A surface that mixes exposed hydrophobic side chains with acidic and basic ones poses a double problem: a binder must cover the nonpolar patches while leaving each charge paired or solvated. Here the surface belonged to a helix-turn-helix transcriptional regulator, and the binder was an antibody Fv. All structures and effects came from computational prediction, without experimental confirmation.

Target sequence: MELEGFADWIESLMRLRQYDIDSPRGGGKSKLADDAGVHRAAVSRLLQRQSMPDLETMRRLAAVLGVPLRDMLIRSGRLSESDLPIAGGGRREEGEEPRRLTPEEAARRMGVPAELQETFVKVAKQFLPEAG

Starting Fv: VH: EVQLVESGGGLVQPGGSLRLSCAASGFTFSSYWMNWVRQAPGKGLEWVGQIRNKYDGATTHYAESVKGRFTISRDDSKNSLYLQMNSLKTEDTAVYYCARITVTYPTGKDYWGQGTTVTVSS VL: DIVMTQTPLSLSVTPGQPASISCKSSQSFSKSKSYYLINWVLQKPGQSPQRLIYEATKRDSGVPDRFSGSGSGTDFTLKISRVEAEDVGVYYCMQLLLPQTFGQGTKLEIK

In silico complex, binder last:
Amino acid sequence: MELEGFADWIESLMRLRQYDIDSPRGGGKSKLADDAGVHRAAVSRLLQRQSMPDLETMRRLAAVLGVPLRDMLIRSGRLSESDLPIAGGGRREEGEEPRRLTPEEAARRMGVPAELQETFVKVAKQFLPEAG
Amino acid sequence: EVQLVESGGGLVQPGGSLRLSCAASGFTFSSYWMNWVRQAPGKGLEWVGQIRNKYDGATTHYAESVKGRFTISRDDSKNSLYLQMNSLKTEDTAVYYCARITVTYPTGKDYWGQGTTVTVSS
Amino acid sequence: DIVMTQTPLSLSVTPGQPASISCKSSQSFSKSKSYYLINWVLQKPGQSPQRLIYEATKRDSGVPDRFSGSGSGTDFTLKISRVEAEDVGVYYCMQLLLPQTFGQGTKLEIK
């Protein structure tokens, strides 16, 4: 259910960005993987509804598909609206460039267990875009 | 608050040219795709075209009815969207809206300006 | 181009009664039951358009829960469970693939 809906949503974003996933030889899956710098198998497994991608893959897909990582995590079910500190959460409609979460903020907001937060932050920092 | 304010509408003869502007405020303009949508008097909404953000190469896309005559551009340093209209026809008479039409994600919102009126008449 | 066909084009409703607007696309938007590329837009008299429903079924912030969207494939529906005076205006379905297209609009009036 979550995986099927997530994959459906990713396909809609791919179509909006003209990744051809509807023609037999369209190549859209491979091109998305190449553009995001992720393994083609990870994209293939997602689009075949076989497995949810890991966080690194989600971050890279979010960047290429032009959606905030927060919304990628919400749509995948790894984060819910109720799990966010809405009273102090990172709003994105407020007249500046969409605010990127720092790795530390993301770890807290996602409820990463305390013993894993340092590892999460270290990995996440390795995959931030150069502007961040 | 998000605001989109169109300007530059007016009366122009067929075959003439006109340039519309849209001043954006209250959001990071350079990160968003922007659209022009028009509405002829007493008619429905018609999408005119879109310009994508700089991260997507600022590509432009047009309805067939305006392709080759209209050009969309943006100046991110001025938070401004433009529509250059050439070879105008009477059927281009409409209210023209600047719109931020957000692709599908949970926190995205759409915004529309108040519109500016273009009348193409002899 | 994807054609969006709305029915009815005009609707006159007694206050408190339900209303239903249909929108059919000339092409399916997904091989699965995805509806993520369909919005519903309302233009009230004398106002700019405003989005009501996104992803075919999701209400925008501040939209009353008497509005609901449904559908899949090529068939989409906007329902108002109990029409109120402030609901008058023209309702459009729209699809987000390039070129973006709107339905013809459905004018809702109170009788």
């Amino acid at each position: 259910m979550e995986l099927e809906g997530f994959a459906d949503w990713i396909e809609s974003l791919m179509r909006l960005r003209q990744y051809d996933i509807d023609s037999p030889r369209g190549g859209g899956k491979s091109k998305l993987a190449d553009d995001a710098g992720v393994h083609r198998a990870a994209v293939s497994r997602l689009l075949q509804r076989q497995s949810m991608p890991d966080l690194e893959t989600m971050r890279r897909l979010a960047a290429v598909l032009g959606v905030p990582l927060r919304d990628m995590l919400i749509r995948s079910g790894r984060l819910s609206e109720s799990d966010l500190p809405i009273a102090g959460g990172g709003r994105r409609e407020e007249g500046e460039e969409p605010r990127r979460l720092t790795p530390e903020e993301a770890a807290r907001r996602m409820g990463v267990p305390a013993e894993l937060q340092e590892t999460f932050v270290k990995v996440a920092k390795q995959f931030l875009p150069e502007a961040g | 608050e998000v605001q989109l304010v169109e300007s530059g509408g007016g009366l122009v003869q067929p075959g003439g040219s006109l340039r519309l502007s849209c001043a954006a405020s209250g959001f990071t303009f350079s990160s968003y795709w922007m659209n022009w949508v028009r509405q002829a008097p007493g008619k429905g909404l018609e999408w005119v075209g879109q310009i994508r953000n700089k991260y997507d190469g600022a590509t432009t896309h047009y309805a067939e009815s305006v392709k080759g005559r209209f050009t969309i551009s943006r100046d991110d340093s001025k938070n401004s969207l433009y529509l250059q209209m050439n070879s105008l026809k009477t059927e281009d008479t409409a209210v023209y809206y600047c719109a931020r039409i957000t692709v599908t994600y949970p926190t995205g919102k759409d915004y529309w300006g108040q519109g500016t009126t273009v009348t193409v008449s002899s | 181009d994807i054609v969006m066909t709305q029915t009815p084009l005009s609707l006159s409703v007694t206050p408190g009664q339900p209303a239903s607007i249909s929108c059919k696309s000339s092409q399916s938007f997904s091989k699965s039951k995805s509806y993520y590329l369909i919005n519903w837009v309302l233009q009230k008299p004398g106002q700019s358009p405003q989005r009501l429903i996104y992803e075919a079924t999701k209400r925008d912030s501040g939209v009353p829960d008497r509005f609901s969207g449904s559908g899949s494939g090529t068939d989409f529906t906007l329902k108002i469970s109990r029409v109120e005076a402030e609901d008058v205006g023209v309702y459009y379905c729209m699809q987000l693939l390039l070129p973006q297209t709107f339905g013809q609009g459905t004018k809702l009036e109170i009788k």

Numbering ran sequentially along each chain, following no antibody scheme. Binder residues are marked heavy or light, and all others belong to the target. Each variant was built on the template, the best design up to that point.

The first variant changed light glutamate 55 to glutamine and light leucine 98 to threonine. The glutamate had formed a salt bridge with Arg75, while the leucine grazed Gln18. Predicted affinity following these swaps was much lower. No reliable pose emerged, possibly because a neutral amide could not replace the charge pairing.

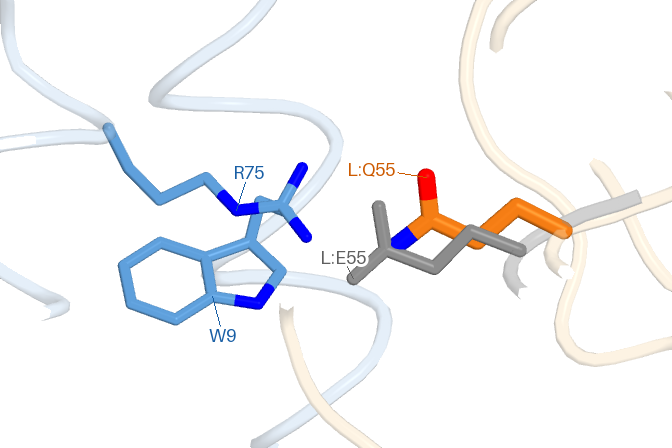
Light glutamate 55 to glutamine near Trp9 and Arg75, with the old side chain gray, the new one orange and target residues blue. Each close-up shows one of several predicted models, with close polar atoms joined by dashes; the discussion ignores those that don't recur across predictions.

Heavy arginine 52 to lysine and heavy aspartate 56 to methionine replaced, respectively, a hydrogen-bond donor to the Leu16 backbone and the salt-bridge partner of Arg17. Against the template, modelled binding was far weaker. The Fv could not be placed with confidence, suggesting that at least one of these CDR-H2 polar contacts mattered.

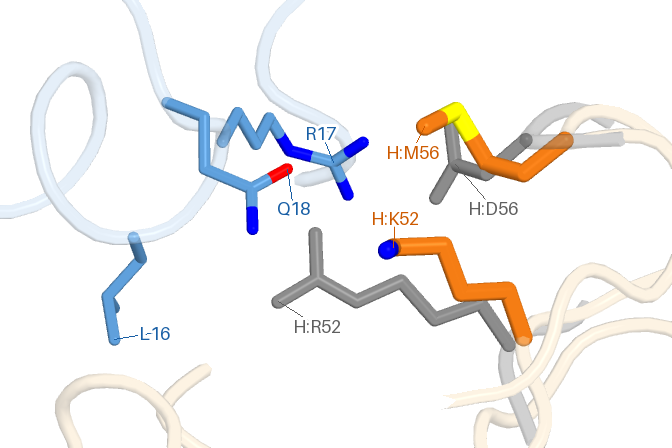
Heavy arginine 52 to lysine and aspartate 56 to methionine, laid onto the earlier pose near Leu16, Arg17 and Gln18.

Heavy tyrosine 111 to serine was paired with light phenylalanine 29 to isoleucine. The tyrosine had no consistent target contact, and the phenylalanine only brushed Arg15. This variant was predicted to bind worse. Its pose was uncertain, and the original contacts did not explain the loss.

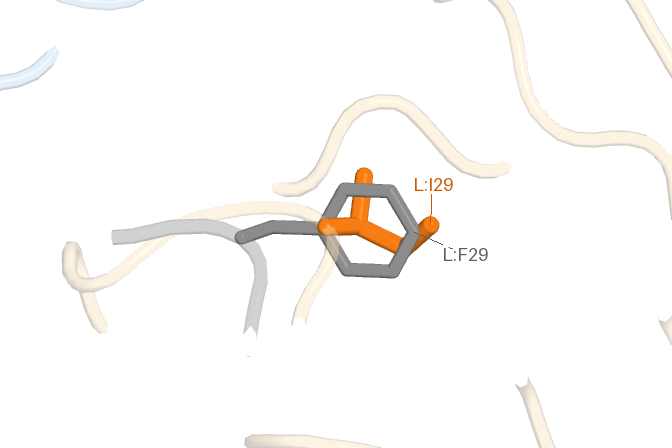
Light phenylalanine 29 to isoleucine, with no target residue close enough to draw.

Light tyrosine 36 to arginine came with light leucine 97 to serine. The tyrosine had hydrogen-bonded to the Gly5 backbone and lain against Asp8, Trp9, Ser12 and Arg75; the leucine rested on Arg15 and Leu16. Computed affinity fell sharply, and no dependable pose remained. Both swaps removed nonpolar surface, and Arg75 may have repelled the new arginine.

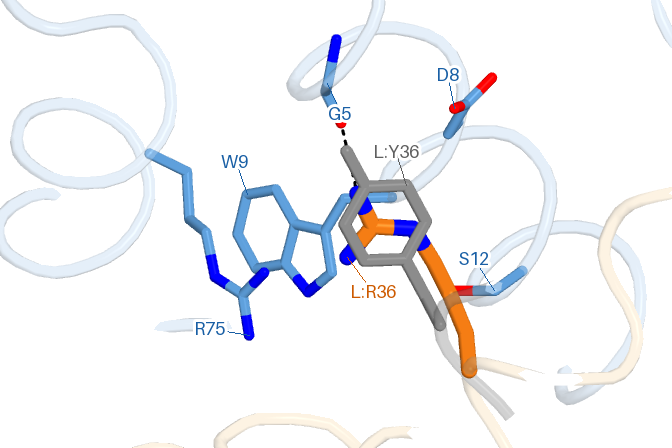
Light tyrosine 36 to arginine among Gly5, Asp8, Trp9, Ser12 and Arg75.

Heavy arginine 52 to asparagine and light leucine 37 to glycine altered two neighbors of Leu16: the arginine bonded to its backbone, and the leucine covered it and Ser12. Relative to the template, predicted binding was weaker. The asparagine made no lasting contact, and the glycine scarcely reached Leu16. In the shifted pose, light Tyr36 also lost its hold on Gly5, Asp8 and Arg75, so the smaller side chains may have loosened the surrounding interface.

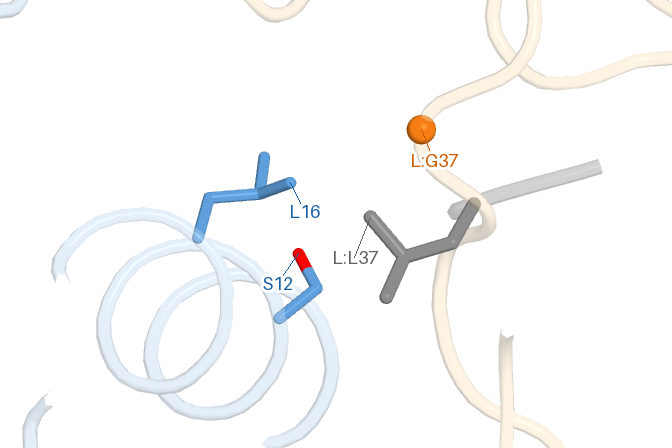
Light leucine 37 to glycine beside Ser12 and Leu16.

Heavy lysine 109 to leucine, at a position without stable target contact, accompanied light tyrosine 36 to arginine, again replacing the ring beside Trp9 and Arg75. The variant was expected to bind worse, and its placement was unresolved. Loss of the tyrosine was a plausible cause, although that swap was never tested alone.

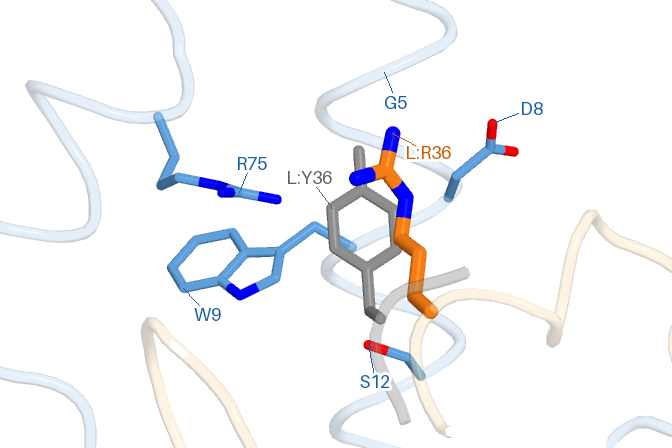
Light tyrosine 36 to arginine, drawn with Gly5, Asp8, Trp9, Ser12 and Arg75.

Light serine 30 to lysine was combined with light leucine 97 to phenylalanine. The serine had skimmed Arg15, and the leucine sat against Arg15 and Leu16. Modelled affinity turned out much lower, with no trustworthy pose. The ring may have fitted poorly in the leucine's space, or the lysine may have been unfavorable near Arg15.

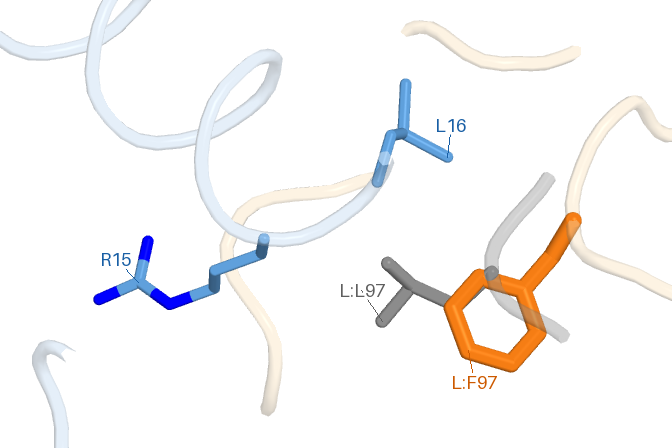
Light leucine 97 to phenylalanine beside Arg15 and Leu16.

Heavy threonine 107 to tryptophan and light glutamate 55 to tryptophan replaced the hydrogen-bond partner of Asp71 and the salt-bridge partner of Arg75. Compared with the template, computed binding was far weaker. The complex had no well-defined arrangement; two bulky rings probably suited this charged patch poorly.

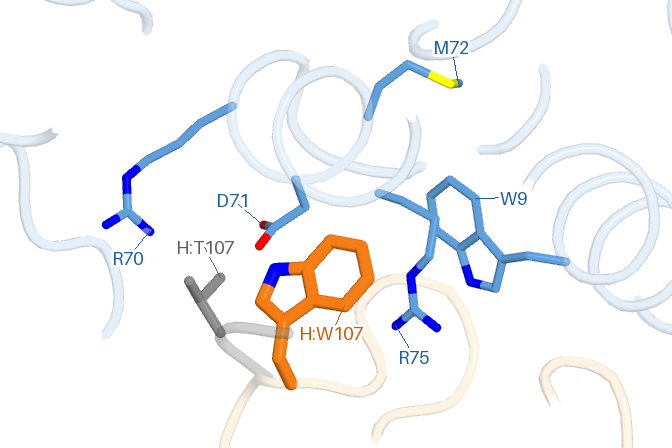
Heavy threonine 107 to tryptophan, laid onto the earlier pose near Trp9, Asp71 and Arg75.

Light serine 32 to aspartate was joined by light leucine 96 to arginine. The serine had hydrogen-bonded to Asp8, while the leucine made marginal contact with Leu16. This variant was modelled as a poorer binder. The pose shifted, bringing the arginine against Leu16 and light Lys33 against Asp8, but the aspartate found no partner, and CDR-H3 lost contacts with Val67 and Arg75. Repulsion between the new aspartate and Asp8 may have contributed.

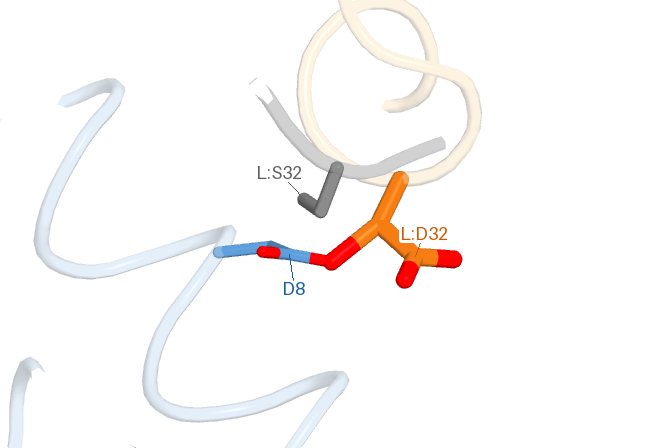
Light serine 32 to aspartate near Asp8, with the old binder laid onto the new pose.

Heavy tyrosine 105 to arginine and light phenylalanine 29 to asparagine replaced one ring lying on Val67 and Pro68 and another just reaching Arg15. Predicted affinity dropped steeply. No pose was reliable, perhaps because a charged side chain was a poor cover for the nonpolar Val67–Pro68 loop.

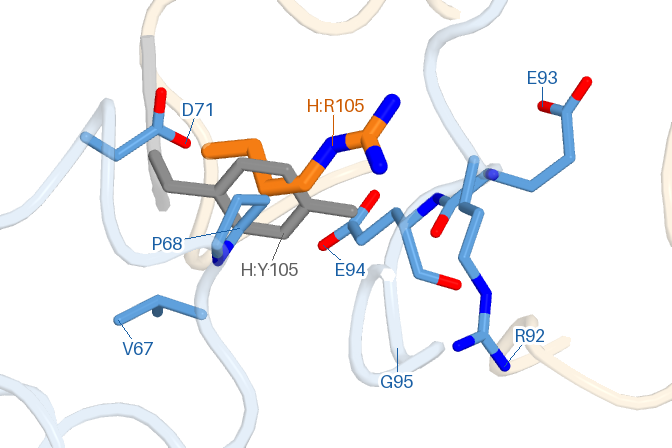
Heavy tyrosine 105 to arginine near Val67, Pro68, Asp71 and Arg92 through Gly95.

Heavy arginine 52 to tyrosine and light leucine 37 to serine changed the residues bonding to the Leu16 backbone and covering Ser12 and Leu16. Against the template, expected binding was much weaker, and the pose was indeterminate. As with asparagine and glycine at these positions, a disrupted grip around Leu16 was a likely explanation.

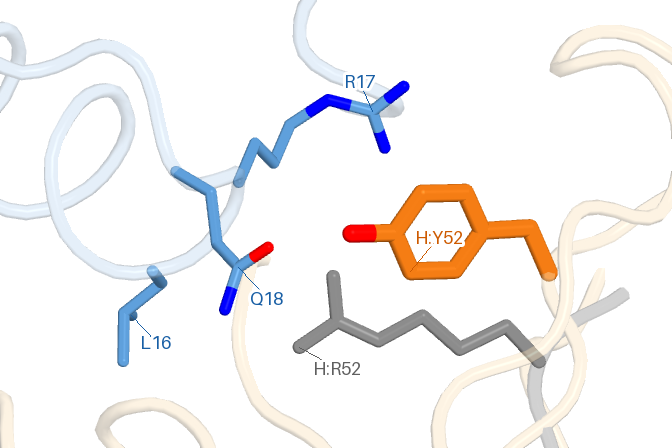
Heavy arginine 52 to tyrosine beside Leu16, Arg17 and Gln18.

Heavy threonine 107 to asparagine was paired with light serine 34 to lysine. The threonine had hydrogen-bonded to Asp71, and the serine lay against Asp8. This variant was predicted to bind far better and became the template. In a shifted pose, the asparagine hydrogen-bonded to Glu81, while the lysine lay along Glu4 and Gly5 and bonded through its backbone to Asp8. Light Ser30 gained a bond to Asp8 and heavy Trp33 reached Leu16, although light Tyr36 released Gly5 and Asp8, heavy Tyr105 left Val67, and light Lys31 approached the like-charged Arg49. A positive charge plausibly suited the acidic helix, but neither swap could be credited alone.

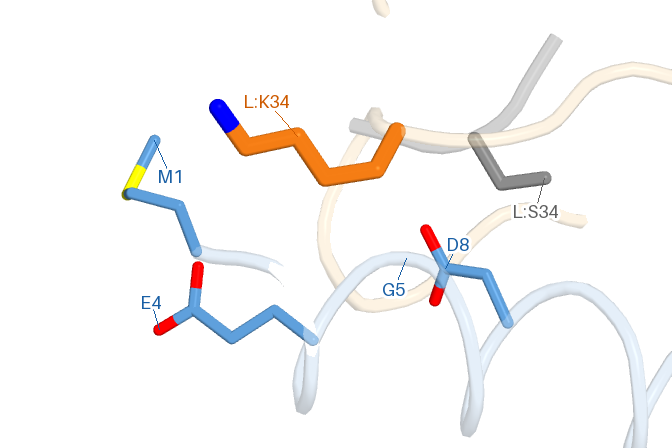
Light serine 34 to lysine near Glu4, Gly5 and Asp8, with the old binder laid onto the new pose.

On this template, heavy threonine 102 to leucine accompanied light lysine 31 to arginine. The threonine had no persistent target contact; the lysine formed a salt bridge with Glu11 and lay against Arg49. Computed affinity following the swaps was much lower. The Fv adopted a different pose, with the leucine still unengaged and the arginine near the like-charged Arg15. The leucine may have altered the CDR-H3 conformation, though the contacts did not establish this.

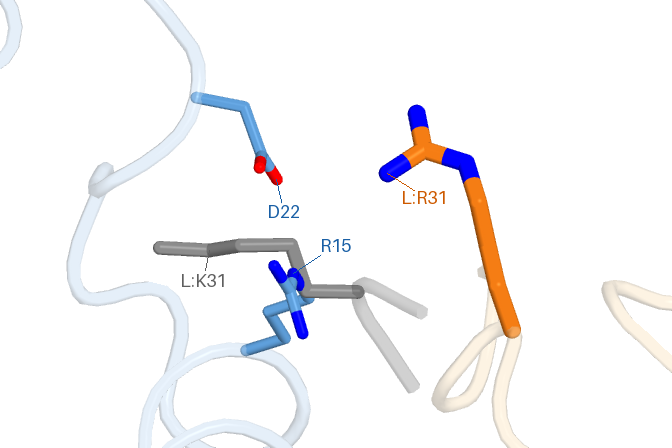
Light lysine 31 to arginine near Arg15 and Asp22, with the old binder laid onto the new pose.

Heavy tyrosine 105 to tryptophan and heavy proline 106 to leucine changed adjacent residues that touched Pro98 and Asp71, respectively. Relative to the template, modelled binding was far weaker. No convincing pose was found, possibly because the loop could not accommodate two enlarged side chains together.

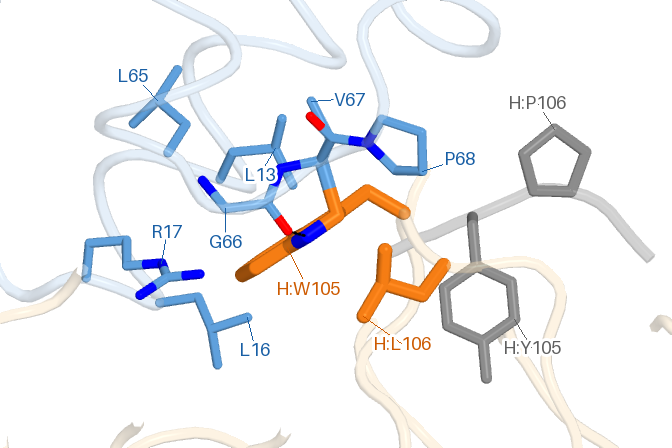
Heavy tyrosine 105 to tryptophan and proline 106 to leucine near Leu13, Leu16, Val67 and Pro68.

Light tyrosine 35 to histidine came with light glutamate 55 to aspartate. The tyrosine had covered Asp8, Trp9 and Ser12, bonding to Asp8 through its backbone, and the glutamate paired with Arg75. The variant was predicted to bind much worse and had no settled pose. Although modest, these swaps may have left too little aromatic surface or too short an acid.

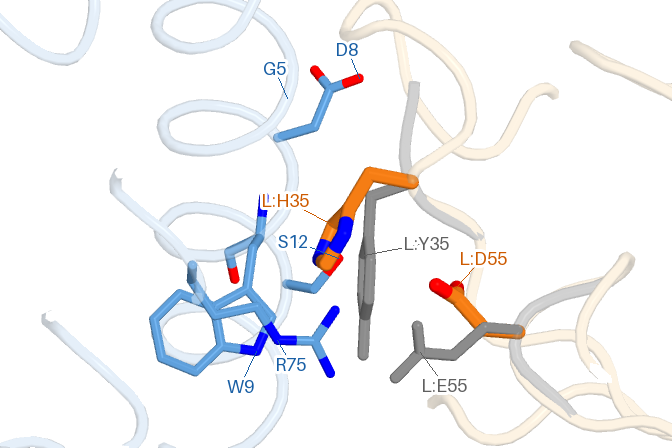
Light tyrosine 35 to histidine and glutamate 55 to aspartate, laid onto the earlier pose near Asp8, Trp9, Ser12 and Arg75.

Heavy proline 106 to leucine was combined with light lysine 31 to arginine. The proline had rested on Asp71, and the lysine contacted Glu11 and Arg49. Predicted affinity was higher, and this variant became the template. The leucine met Asp71, Ile74, Arg75 and Glu81 and made a backbone hydrogen bond to Asp71, probably using the amide hydrogen that proline lacks. The arginine kept the Glu11 salt bridge and bonded to Asp8 and the Ile21 backbone, despite nearby Arg15; heavy Thr104 also reached Val67. Each swap had earlier appeared in a much poorer variant, suggesting that its effect depended on the accompanying change.

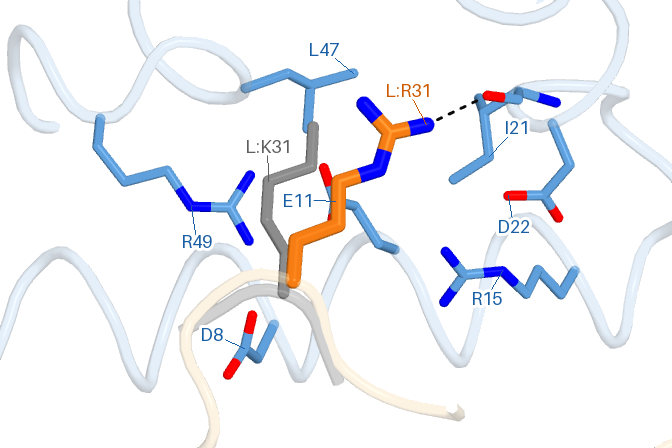
Light lysine 31 to arginine among Asp8, Glu11, Arg15, Ile21 and Arg49.

This design was the best overall, with a confidently modelled interface and far stronger predicted binding than the start. It carried heavy proline 106 to leucine, heavy threonine 107 to asparagine, light lysine 31 to arginine and light serine 34 to lysine.

Final Fv: VH: EVQLVESGGGLVQPGGSLRLSCAASGFTFSSYWMNWVRQAPGKGLEWVGQIRNKYDGATTHYAESVKGRFTISRDDSKNSLYLQMNSLKTEDTAVYYCARITVTYLNGKDYWGQGTTVTVSS VL: DIVMTQTPLSLSVTPGQPASISCKSSQSFSRSKKYYLINWVLQKPGQSPQRLIYEATKRDSGVPDRFSGSGSGTDFTLKISRVEAEDVGVYYCMQLLLPQTFGQGTKLEIK

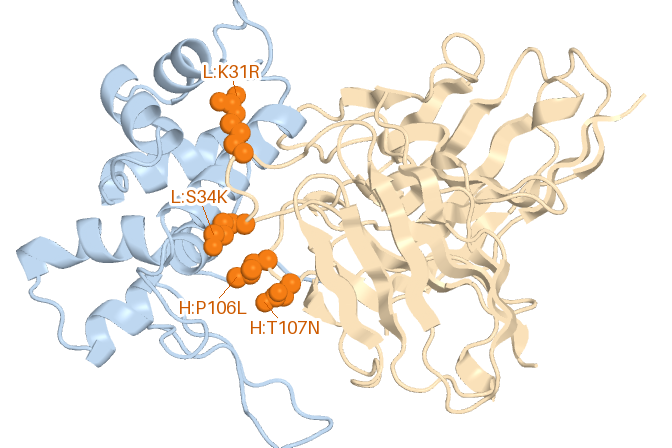
The final complex, with the target pale blue, the binder pale orange and side chains differing from the start as orange spheres.

Because all swaps came in pairs, individual preferences remained inferences. The predictions favored nonpolar cover for Leu16 from heavy Trp33, heavy Val103, light Leu37 and light Leu97, bordered by heavy Arg52 at the Leu16 backbone and by salt bridges from heavy Asp56 to Arg17 and light Glu55 to Arg75. Along Glu4, Asp8 and Glu11, they favored basic side chains at light 31 and 34, backbone hydrogen bonds to Asp8, and retained tyrosines at light 35 and 36. In CDR-H3, they favored heavy Tyr105 on Pro68, an aliphatic heavy Leu106 near Ile74, and the amide of heavy Asn107 facing Glu81. They disfavored variants that removed or shortened the salt-bridging acids, put an acid beside Asp8, resized the leucines covering Leu16, or replaced contacting tyrosines with arginine.